Client: The target is a DUF5348 domain-containing protein, and the binder is an antibody Fv with a heavy-chain and a light-chain variable domain.
Target sequence: MKTLSKLTSKESFAILHEIEKRECPSDEKDFFKWRQEKDKERMEAIKNLIPELGLGCTICYYSDKRAATVTKIISPCKIEVTCNQTRCIDYYDGKYEILPELEGEEKVFTKRRNGYWVMEGQPYKDGVLLMLHYQSHYIDPSF
Starting design: VH: DVQLQESGPGLVKPSQSLSLTCTVTGYSITIGYLWNWIRQFPGNKLEWMGYINYDGNIGYNPSLKSRISITRDTSKNQFFLQLNSVTTEDTATYYCAILHGGDNYWGQGTLVTVSA VL: DIVLTQSPTIMSVSPGEKVTLTCSASSSVGTRYLYWYQQKPGSSPKVWIYSTSNLASGVPARFSGSGSGTSYSLTISSMEAEDAASYFCLQGTQLPLTFGGGTKLELK

Predicted structure:
């Protein structure tokens, strides 16, 4: 298997698709560890993904996640995204339907030395992360 | 090999809707890429109309946003264009395509004439 | 919207001559997302050059691409009859995607 840094776009899509498609086996004894390993594999694949217009992504705030779309590429390491509209399905469970329409202000993310995409102007350690390819929307309802 | 093929009516009356189907073979539209609609006017000008991506997310050219709808049927591996309230200025050859670096595949195109 | 301007609209060239086609952008375009397409009558456009300088599969070595920022070019080192076609540039840096108006290259 090629290293992720040498993959074609077609191969990168296939790898990410297979990662997202995996379901936890019914006989898995440690779901948290299984999920953590899946997330690590996803993050490594995303580090090598070259952004393109229309690619889906997730803005990872501290307790919330917002689905977004890549709308402008400023440089290989600097992009703009715009959030997708959503419709609340279940407020108390934090479940939302992600709509194809875009709204709100563009947000700028830069790729840092560790390979992570972080909101412009924030430290790479504690900044708001952007996960390319994957779209998720979650509003923490907790009190 | 990825192949794209447009189909639909070649003649549409003004004020009606234009509806086209792109049938994709050799690759699932749910795995990757953005699946685009592009049209080419008489005189050869090309216009990007919009896309639907592997996750079903869409993006439209703002010039068409009030009139355009792009949808898909993943069980048939097809995606669709609907353009409402057409005029003779919408007469063009319509293409479906992938526009991703060297992964660039176009259908053969279908001429749609808007005429009274 | 980023406007791509291609001039001239029509260019006539003798076999063996060097050809340079230009694509000028109204604002900066990332070199990774600048494309050239070749289209012959009756056929759909075919990607010819992607990411400014990468030749698509099957494109003859006499073709090359260059540029950065707002100025890009496609060059044919020695014109051949089969190169007569329309050539379009496309930018994928900012939505909406936009094409240049094209240059029709004719054999003299």
């Amino acid at each position: 298997m090629k290293t992720l840094s040498k993959l074609t776009s077609k191969e990168s899509f296939a790898i990410l698709h297979e990662i997202e498609k995996r379901e936890c086996p019914s006989d898995e004894k440690d779901f948290f560890k299984w999920r953590q390993e899946k997330d690590k594999e996803r993050m490594e694949a995303i580090k090598n993904l070259i952004p393109e217009l229309g690619l889906g992504c997730t803005i990872c705030y501290y307790s919330d996640k917002r689905a977004a779309t890549v709308t402008k590429i400023i440089s290989p390491c600097k992009i703009e995204v715009t959030c997708n509209q959503t419709r609340c399905i279940d407020y108390y469970d934090g479940k939302y339907e992600i709509l194809p329409e875009l709204e709100g202000e563009e947000k700028v993310f830069t790729k840092r030395r560790n390979g992570y995409w972080v909101m412009e102007g924030q430290p790479y350690k504690d900044g708001v992360l952007l996960m390319l390819h994957y779209q998720s929307h979650y509003i923490d309802p907790s009190f | 090999d990825v192949q794209l093929q447009e189909s639909g009516p070649g003649l549409v009356k003004p004020s009606q809707s234009l509806s086209l189907t792109c049938t994709v073979t050799g690759y699932s539209i749910t795995i990757g890429y953005l699946w685009n609609w592009i049209r080419q006017f008489p005189g050869n000008k090309l216009e990007w109309m919009g896309y639907i991506n592997y996750d079903g997310n869409i993006g439209y050219n703002p010039s068409l946003k009030s009139r355009i709808s792009i949808t898909r049927d993943t069980s048939k591996n097809q995606f669709f264009l609907q353009l409402n309230s057409v005029t003779t200025e919408d007469t063009a050859t319509y293409y479906c395509a992938i526009l991703h670096g060297g992964d660039n595949y176009w259908g053969q195109g279908t001429l749609v004439t808007v005429s009274a | 919207d980023i406007v791509l301007t291609q001039s001239p609209t029509i260019m006539s060239v003798s076999p063996g001559e060097k050809v340079t086609l230009t694509c000028s952008a109204s604002s900066s375009v990332g070199t990774r997302y600048l494309y050239w397409y070749q289209q012959k009558p009756g056929s759909s456009p075919k990607v010819w050059i992607y990411s400014t300088s990468n030749l698509a599969s099957g494109v003859p070595a006499r073709f090359s691409g260059s540029g950065s920022g707002t100025s890009y070019s496609l060059t044919i080192s020695s014109m051949e009859a089969e190169d007569a076609a329309s050539y379009f540039c496309l930018q994928g840096t900012q939505l909406p995607l936009t094409f240049g108006g094209g240059t029709k290259l004719e054999l003299k």
How does the starting design sit on the target?

Consultant: The heavy-chain covers a target helix through Lys10, Phe13 and His17, and reaches the neighbouring strand at Gly54 and Leu55. Its His100, in CDR-H3, hydrogen-bonds to the target's Ser9 and Glu52. The light-chain lies along another strand, where Gln94 holds the target's Lys72 and Thr93 pairs backbone to backbone with Ile73. Numbers run sequentially along each chain. Both the structures and the binding outcomes here are computed, the latter by scoring modelled interfaces; none is measured.

Client: The first round pairs heavy-chain Ile58Arg with light-chain Gly30Ser. Ile58, in CDR-H2, packs against the target's Pro100, while Gly30, in CDR-L1, has no steady target contact. Keep or toss, binding-wise?

Consultant: Keep; binding is predicted to improve, and both swaps carry forward. Arg58 still packs on Pro100 and Ser30 still has no steady contact, while heavy-chain Tyr54 loses its packing on Phe13 in this model. The contacts don't explain the gain, and the two swaps can't be credited separately.

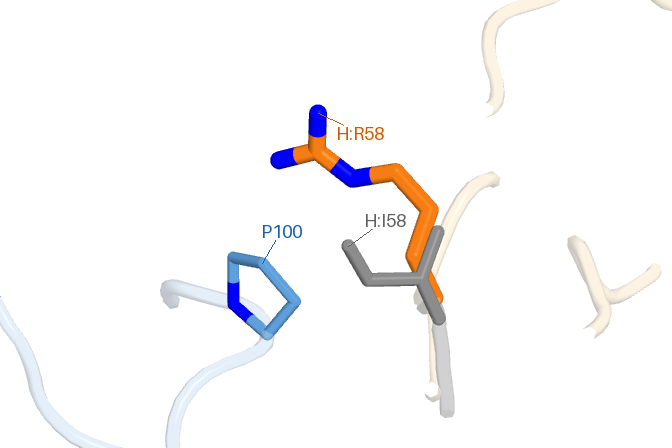
Heavy-chain Ile58Arg beside the target's Pro100, with the old side chain in gray, the new one in orange and the target residue in blue. Here and below, any dashes link polar atoms that lie close in one sampled model; a bond that most other predictions lack is treated as absent in the text.

Client: Next is light-chain Thr93Ser, in CDR-L3. Thr93 makes that backbone pairing with the target's Ile73. Which better describes the variant: a stronger binder than the running best, or a weaker one?

Consultant: A stronger binder, by prediction, so Ser93 joins the running best. The backbone hydrogen bond to Ile73 survives intact. Serine keeps the hydroxyl and drops a methyl group, so the smaller side chain may simply fit more easily against the strand.

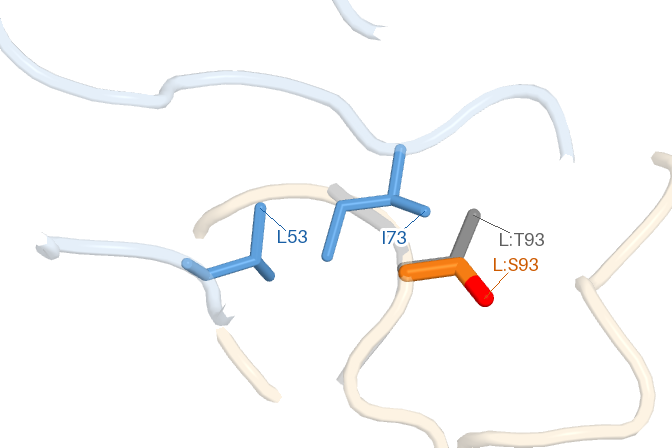
Light-chain Thr93Ser near the target's Leu53 and Ile73.

Client: Now heavy-chain Leu34Lys, in CDR-H1. Leu34 packs on the target's Gly54. If you tried it in the binder, what outcome for binding would you anticipate?

Consultant: A steep decline from the running best is predicted, so leucine stays. The model can't place Lys34 with any confidence. A likely reason is that a long, charged side chain replaces a compact, greasy one.

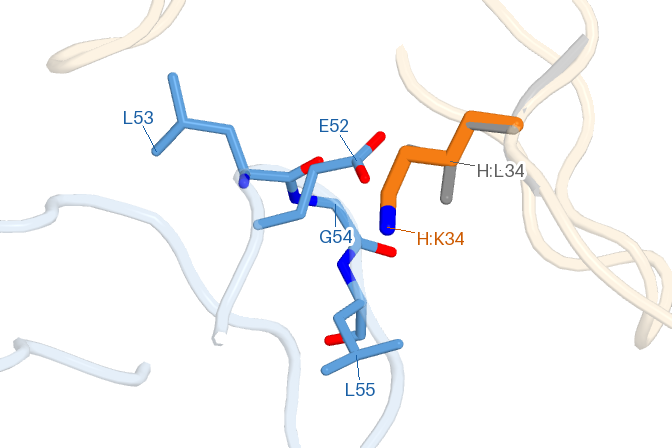
Heavy-chain Leu34Lys laid onto the earlier design's pose, near the target's Glu52, Leu53, Gly54 and Leu55.

Client: The following round combines heavy-chain Ile31Phe with light-chain Arg32Trp. Ile31, in CDR-H1, packs on the target's His17; Arg32, in CDR-L1, packs on Ile50 and Pro76. Might this variant be expected to bind the target more poorly?

Consultant: Yes, much poorer binding than the running best is expected, and neither swap is kept. Yet both new residues touch the same target residues as before. The one listed loss is elsewhere: heavy-chain Tyr54 gives up its hydrogen bond to the backbone of His133. Two bulky aromatic rings may disturb the fit, but the contacts don't show which matters.

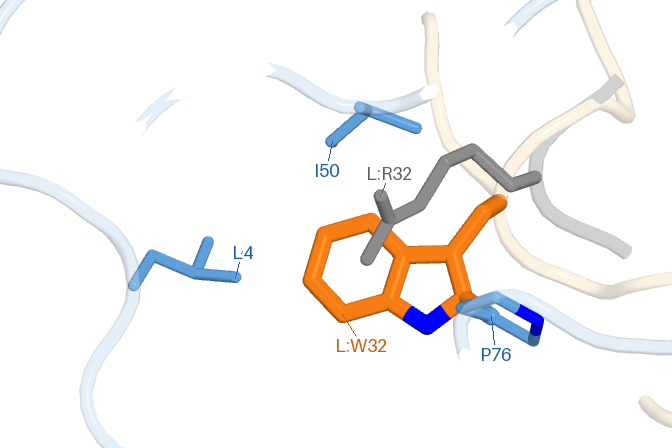
Light-chain Arg32Trp near the target's Leu4, Ile50 and Pro76.

Client: What about heavy-chain Tyr54Glu, in CDR-H2? Tyr54 packs on the target's Phe13, Leu55 and His133, and its side chain hydrogen-bonds to the backbone of His133. What's the verdict?

Consultant: Unfavourable, with weaker binding predicted than for the running best, so Tyr54 stays. Glu54 still packs on His133 and hydrogen-bonds to its side chain, but contact with Phe13 and Leu55 disappears. Heavy-chain His100 also loses Phe13, and light-chain Arg32 loses Pro76. Glutamate has no aromatic ring to cover greasy neighbours, which probably accounts for part of the drop.

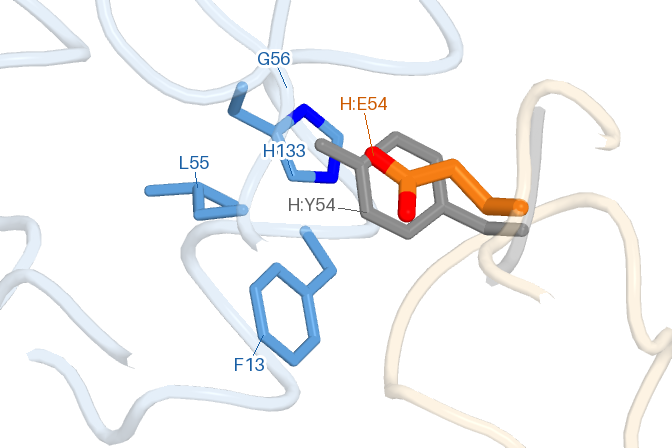
Heavy-chain Tyr54Glu near the target's Phe13, Leu55, Gly56 and His133.

Client: Then two heavy-chain swaps together, Leu34Phe and Tyr51Met. Leu34 packs on the target's Gly54; Tyr51, in CDR-H2, packs on that same glycine and hydrogen-bonds to its backbone. Would this be considered an affinity-maturing change?

Consultant: No, it is predicted to erode affinity badly, and the running best is unchanged. Neither Phe34 nor Met51 settles into a trustworthy position. Methionine can't replace tyrosine's hydroxyl, and phenylalanine is bulkier than leucine; either could contribute, and the round doesn't separate them.

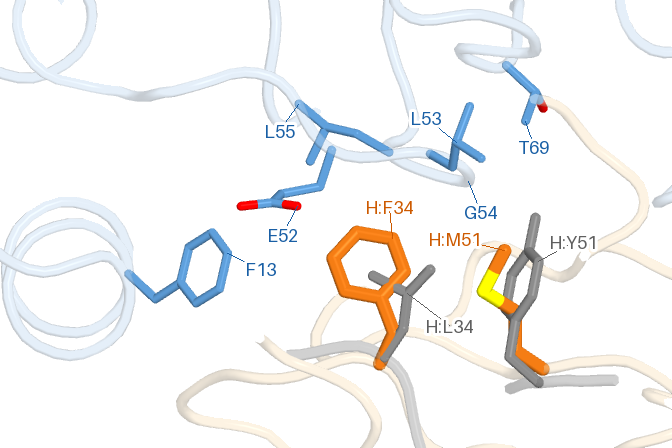
Heavy-chain Leu34Phe and Tyr51Met near the target's Phe13, Glu52, Leu53, Gly54, Leu55 and Thr69.

Client: Light-chain Arg32Asn comes alone. Arg32 packs on the target's Ile50 and Pro76. Keep or toss, binding-wise?

Consultant: Either. Predicted binding is about level with the running best, which keeps its arginine. Asn32 holds Pro76 but lets go of Ile50, while light-chain Ser93 gains a side-chain hydrogen bond to the backbone of Ile73. That gain may offset the shorter side chain's lost contact.

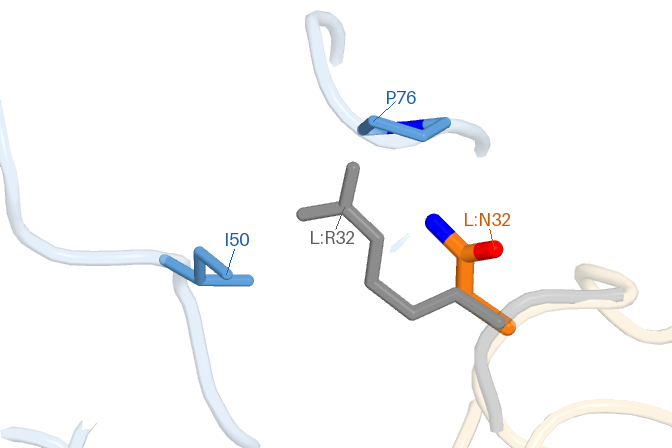
Light-chain Arg32Asn near the target's Ile50 and Pro76.

Client: Another pair: heavy-chain Ile31Gln and light-chain Ser93Phe. Ile31 packs on the target's His17, and Ser93 pairs through its backbone with Ile73. Which better describes this variant: a stronger binder than the running best, or a weaker one?

Consultant: A far weaker one, according to the prediction, so both original residues remain. The model is unsure where either Gln31 or Phe93 goes. Glutamine swaps a greasy surface for a polar one, and phenylalanine puts a large ring where serine is small. Both are plausible faults, but they are tested only together here.

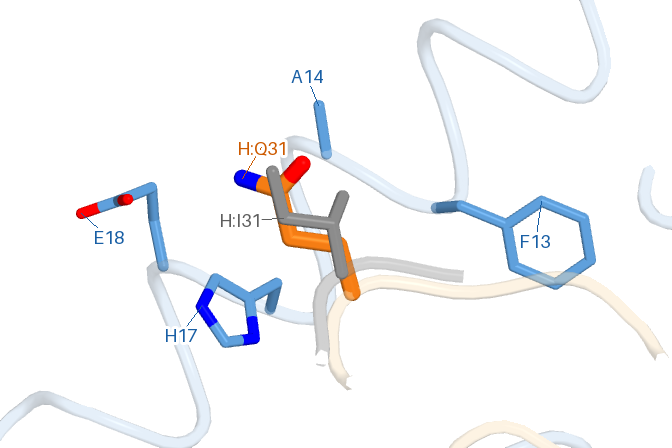
Heavy-chain Ile31Gln near the target's Phe13, Ala14, His17 and Glu18.

Client: Heavy-chain Tyr27Gln is next, in CDR-H1. Tyr27 packs on the target's Lys10. If you tried it in the binder, what outcome for binding would you anticipate?

Consultant: A decline from the running best is predicted, and Tyr27 stays. Gln27 only grazes Lys10. Heavy-chain Tyr33 and His100 both lose Phe13, and light-chain Arg32 loses Pro76. New contacts appear at the target's Gln135, Pro100 and Thr71, evidently without making up the difference. Glutamine lacks the broad aromatic face that tyrosine can lay against lysine, a likely part of the cause.

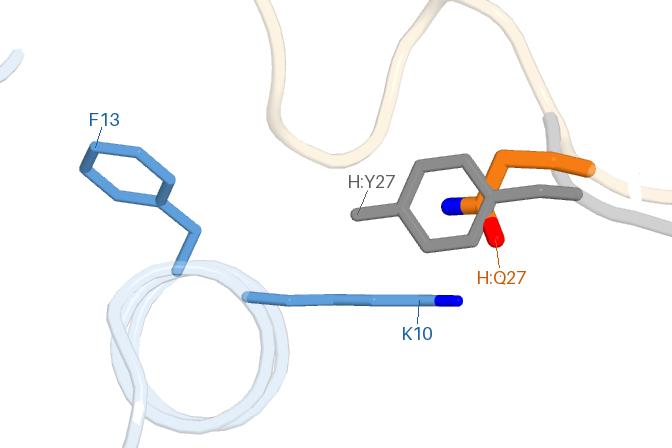
Heavy-chain Tyr27Gln near the target's Lys10 and Phe13.

Client: This round joins heavy-chain Asp55Glu with light-chain Ser93Thr, which restores the starting residue. Asp55, in CDR-H2, lightly touches the target's His133 and Gln135; Ser93 keeps its backbone bond to Ile73. Might the variant be expected to bind the target more poorly?

Consultant: Yes, poorer binding than the running best is expected, and neither swap is adopted. Glu55 makes equally light contact, now with His133 and Tyr134, and Thr93 keeps the backbone bond. Heavy-chain Asn57 trades its hydrogen bond to Thr69 for one to Gln135. The extra methyl on threonine may cost something, as the earlier Thr93Ser result hints, but Glu55 could share the blame.

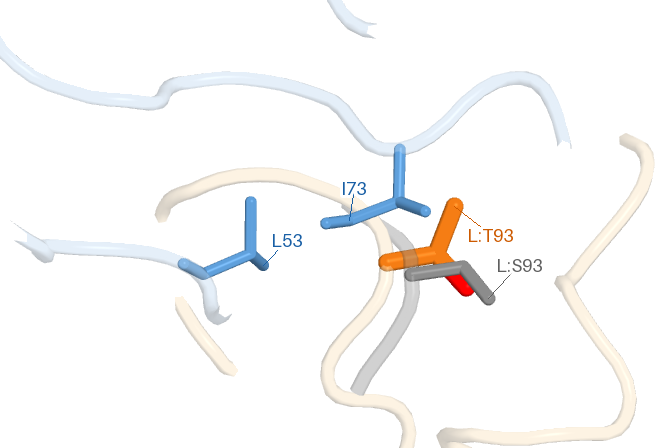
Light-chain Ser93Thr near the target's Leu53 and Ile73.

Client: Two light-chain swaps now, Arg32Thr and Ser93Lys. Arg32 packs on the target's Ile50 and Pro76, and Ser93 bonds to Ile73 through its backbone. What's the verdict?

Consultant: Unfavourable, with weaker predicted binding than the running best, so both are dropped. Thr32 merely brushes Ile50 and Pro76. Lys93 packs on Ile73, but the backbone hydrogen bond is gone. A long, charged side chain may suit that tight spot poorly, though the shorter Thr32 may matter too.

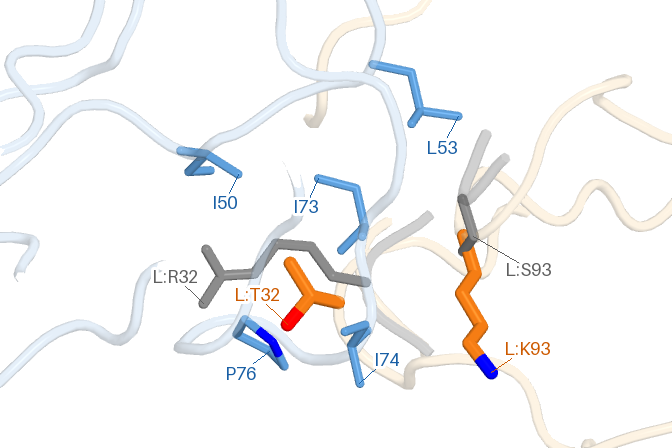
Light-chain Ser93Lys and Arg32Thr near the target's Ile50, Leu53, Ile73, Ile74 and Pro76.

Client: Heavy-chain Asn53Lys, in CDR-H2. In the starting model, Asn53's side chain hydrogen-bonds to the backbone of the target's Gly54; in the running best it only skims Gly54 and Gly56. Would this be considered an affinity-maturing change?

Consultant: No, it is predicted to erode affinity severely, and asparagine remains. Lys53 finds no dependable position in the model. The likely problem is a longer, charged side chain replacing a compact polar one close to the strand.

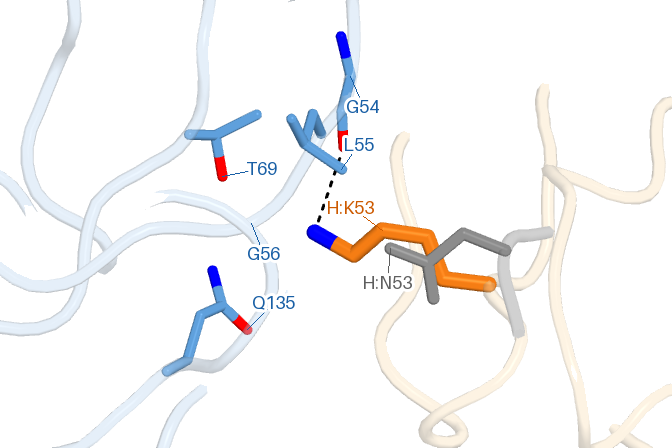
Heavy-chain Asn53Lys near the target's Gly54, Leu55, Gly56, Thr69 and Gln135.

Client: Back to position 55, with heavy-chain Asp55Pro. Asp55 has only slight contact with the target's His133 and Gln135. Keep or toss, binding-wise?

Consultant: Keep; binding is predicted to improve on the running best, and Pro55 carries forward. It too touches the target only lightly, at Leu55 and His133. Around it, heavy-chain Tyr54 now bonds to the side chain of His133 rather than its backbone and loses Leu55. Asn57 gains a bond to the backbone of Gly56, Tyr60 packs on Pro100, and Leu34 loses Gly54. Proline removes a negative charge, which may help, but this mixed exchange doesn't settle the cause.

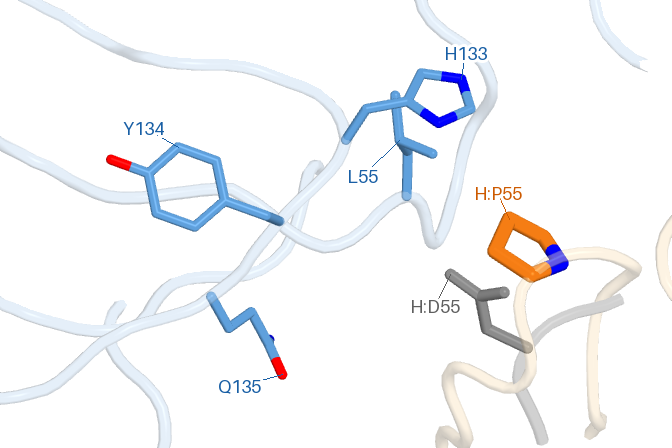
Heavy-chain Asp55Pro near the target's Leu55, His133, Tyr134 and Gln135.

Client: And heavy-chain Ile31Lys, on its own? Ile31 now packs on the target's Phe13 and His17. Which better describes it: a stronger binder than the running best, or a weaker one?

Consultant: A weaker one, by prediction, so isoleucine stays. Lys31 barely meets Phe13 and Ala14 and loses His17, although heavy-chain Leu34 regains Gly54. A charged side chain is probably a poorer partner for Phe13 than a greasy one.

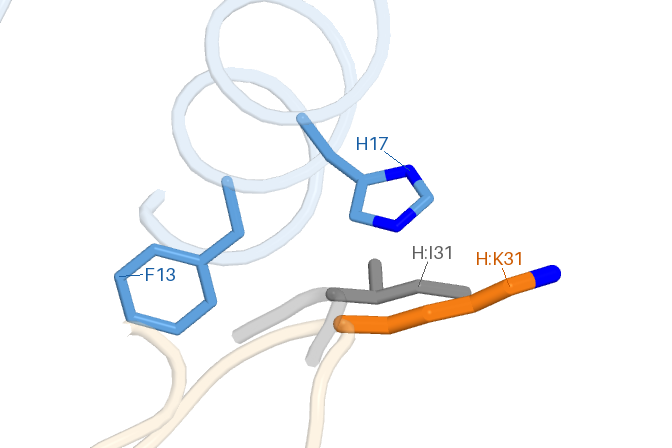
Heavy-chain Ile31Lys near the target's Phe13 and His17.

Client: So which design stands as the overall best?

Consultant: The one carrying heavy-chain Ile58Arg and Asp55Pro with light-chain Gly30Ser and Thr93Ser. It is predicted to bind far better than the starting design, though its modelled interface earns only moderate confidence.
Final design: VH: DVQLQESGPGLVKPSQSLSLTCTVTGYSITIGYLWNWIRQFPGNKLEWMGYINYPGNRGYNPSLKSRISITRDTSKNQFFLQLNSVTTEDTATYYCAILHGGDNYWGQGTLVTVSA VL: DIVLTQSPTIMSVSPGEKVTLTCSASSSVSTRYLYWYQQKPGSSPKVWIYSTSNLASGVPARFSGSGSGTSYSLTISSMEAEDAASYFCLQGSQLPLTFGGGTKLELK

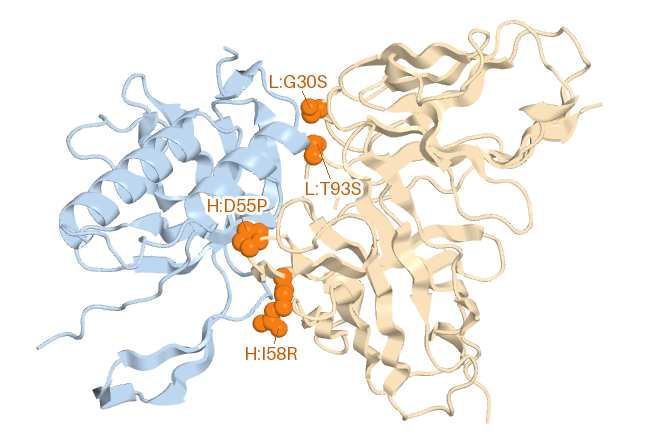
The whole final complex, with the target in pale blue, the binder in pale orange and the side chains that differ from the start as orange spheres.

Client: What does this target want from a binder, then?

Consultant: On the target's helix, the predictions favor a greasy residue at heavy-chain 31, against Phe13 and His17: lysine alone weakens binding, while glutamine and phenylalanine fail only in paired rounds. They also favor tyrosine at heavy-chain 27, over Lys10, and at 54, between Phe13 and His133.

Near the Gly54 strand, they favor compact residues: leucine at heavy-chain 34 and asparagine at 53, with lysine strongly disfavored at both. Leu34's own contact with Gly54 comes and goes, so its role isn't fully explained. Tyr51 looks worth keeping for its bond to Gly54, though its replacement is tested only alongside Leu34Phe.

On the light-chain, position 93 favors small serine beside Ile73. Threonine is weaker in the direct comparison, and phenylalanine and lysine appear only in losing pairs. Position 32 is more forgiving, since asparagine matches arginine; the poor results with tryptophan and threonine come with other swaps.

Proline is favored over aspartate at heavy-chain 55, for reasons the contacts leave open. Arg58 and Ser30 are favored as a pair, their shares unknown. Heavy-chain His100, which holds Ser9, and light-chain Gln94, which holds Lys72, are never varied, so keeping them is prudent rather than proven. Above all, avoid placing lysine against the helix or the glycine strand.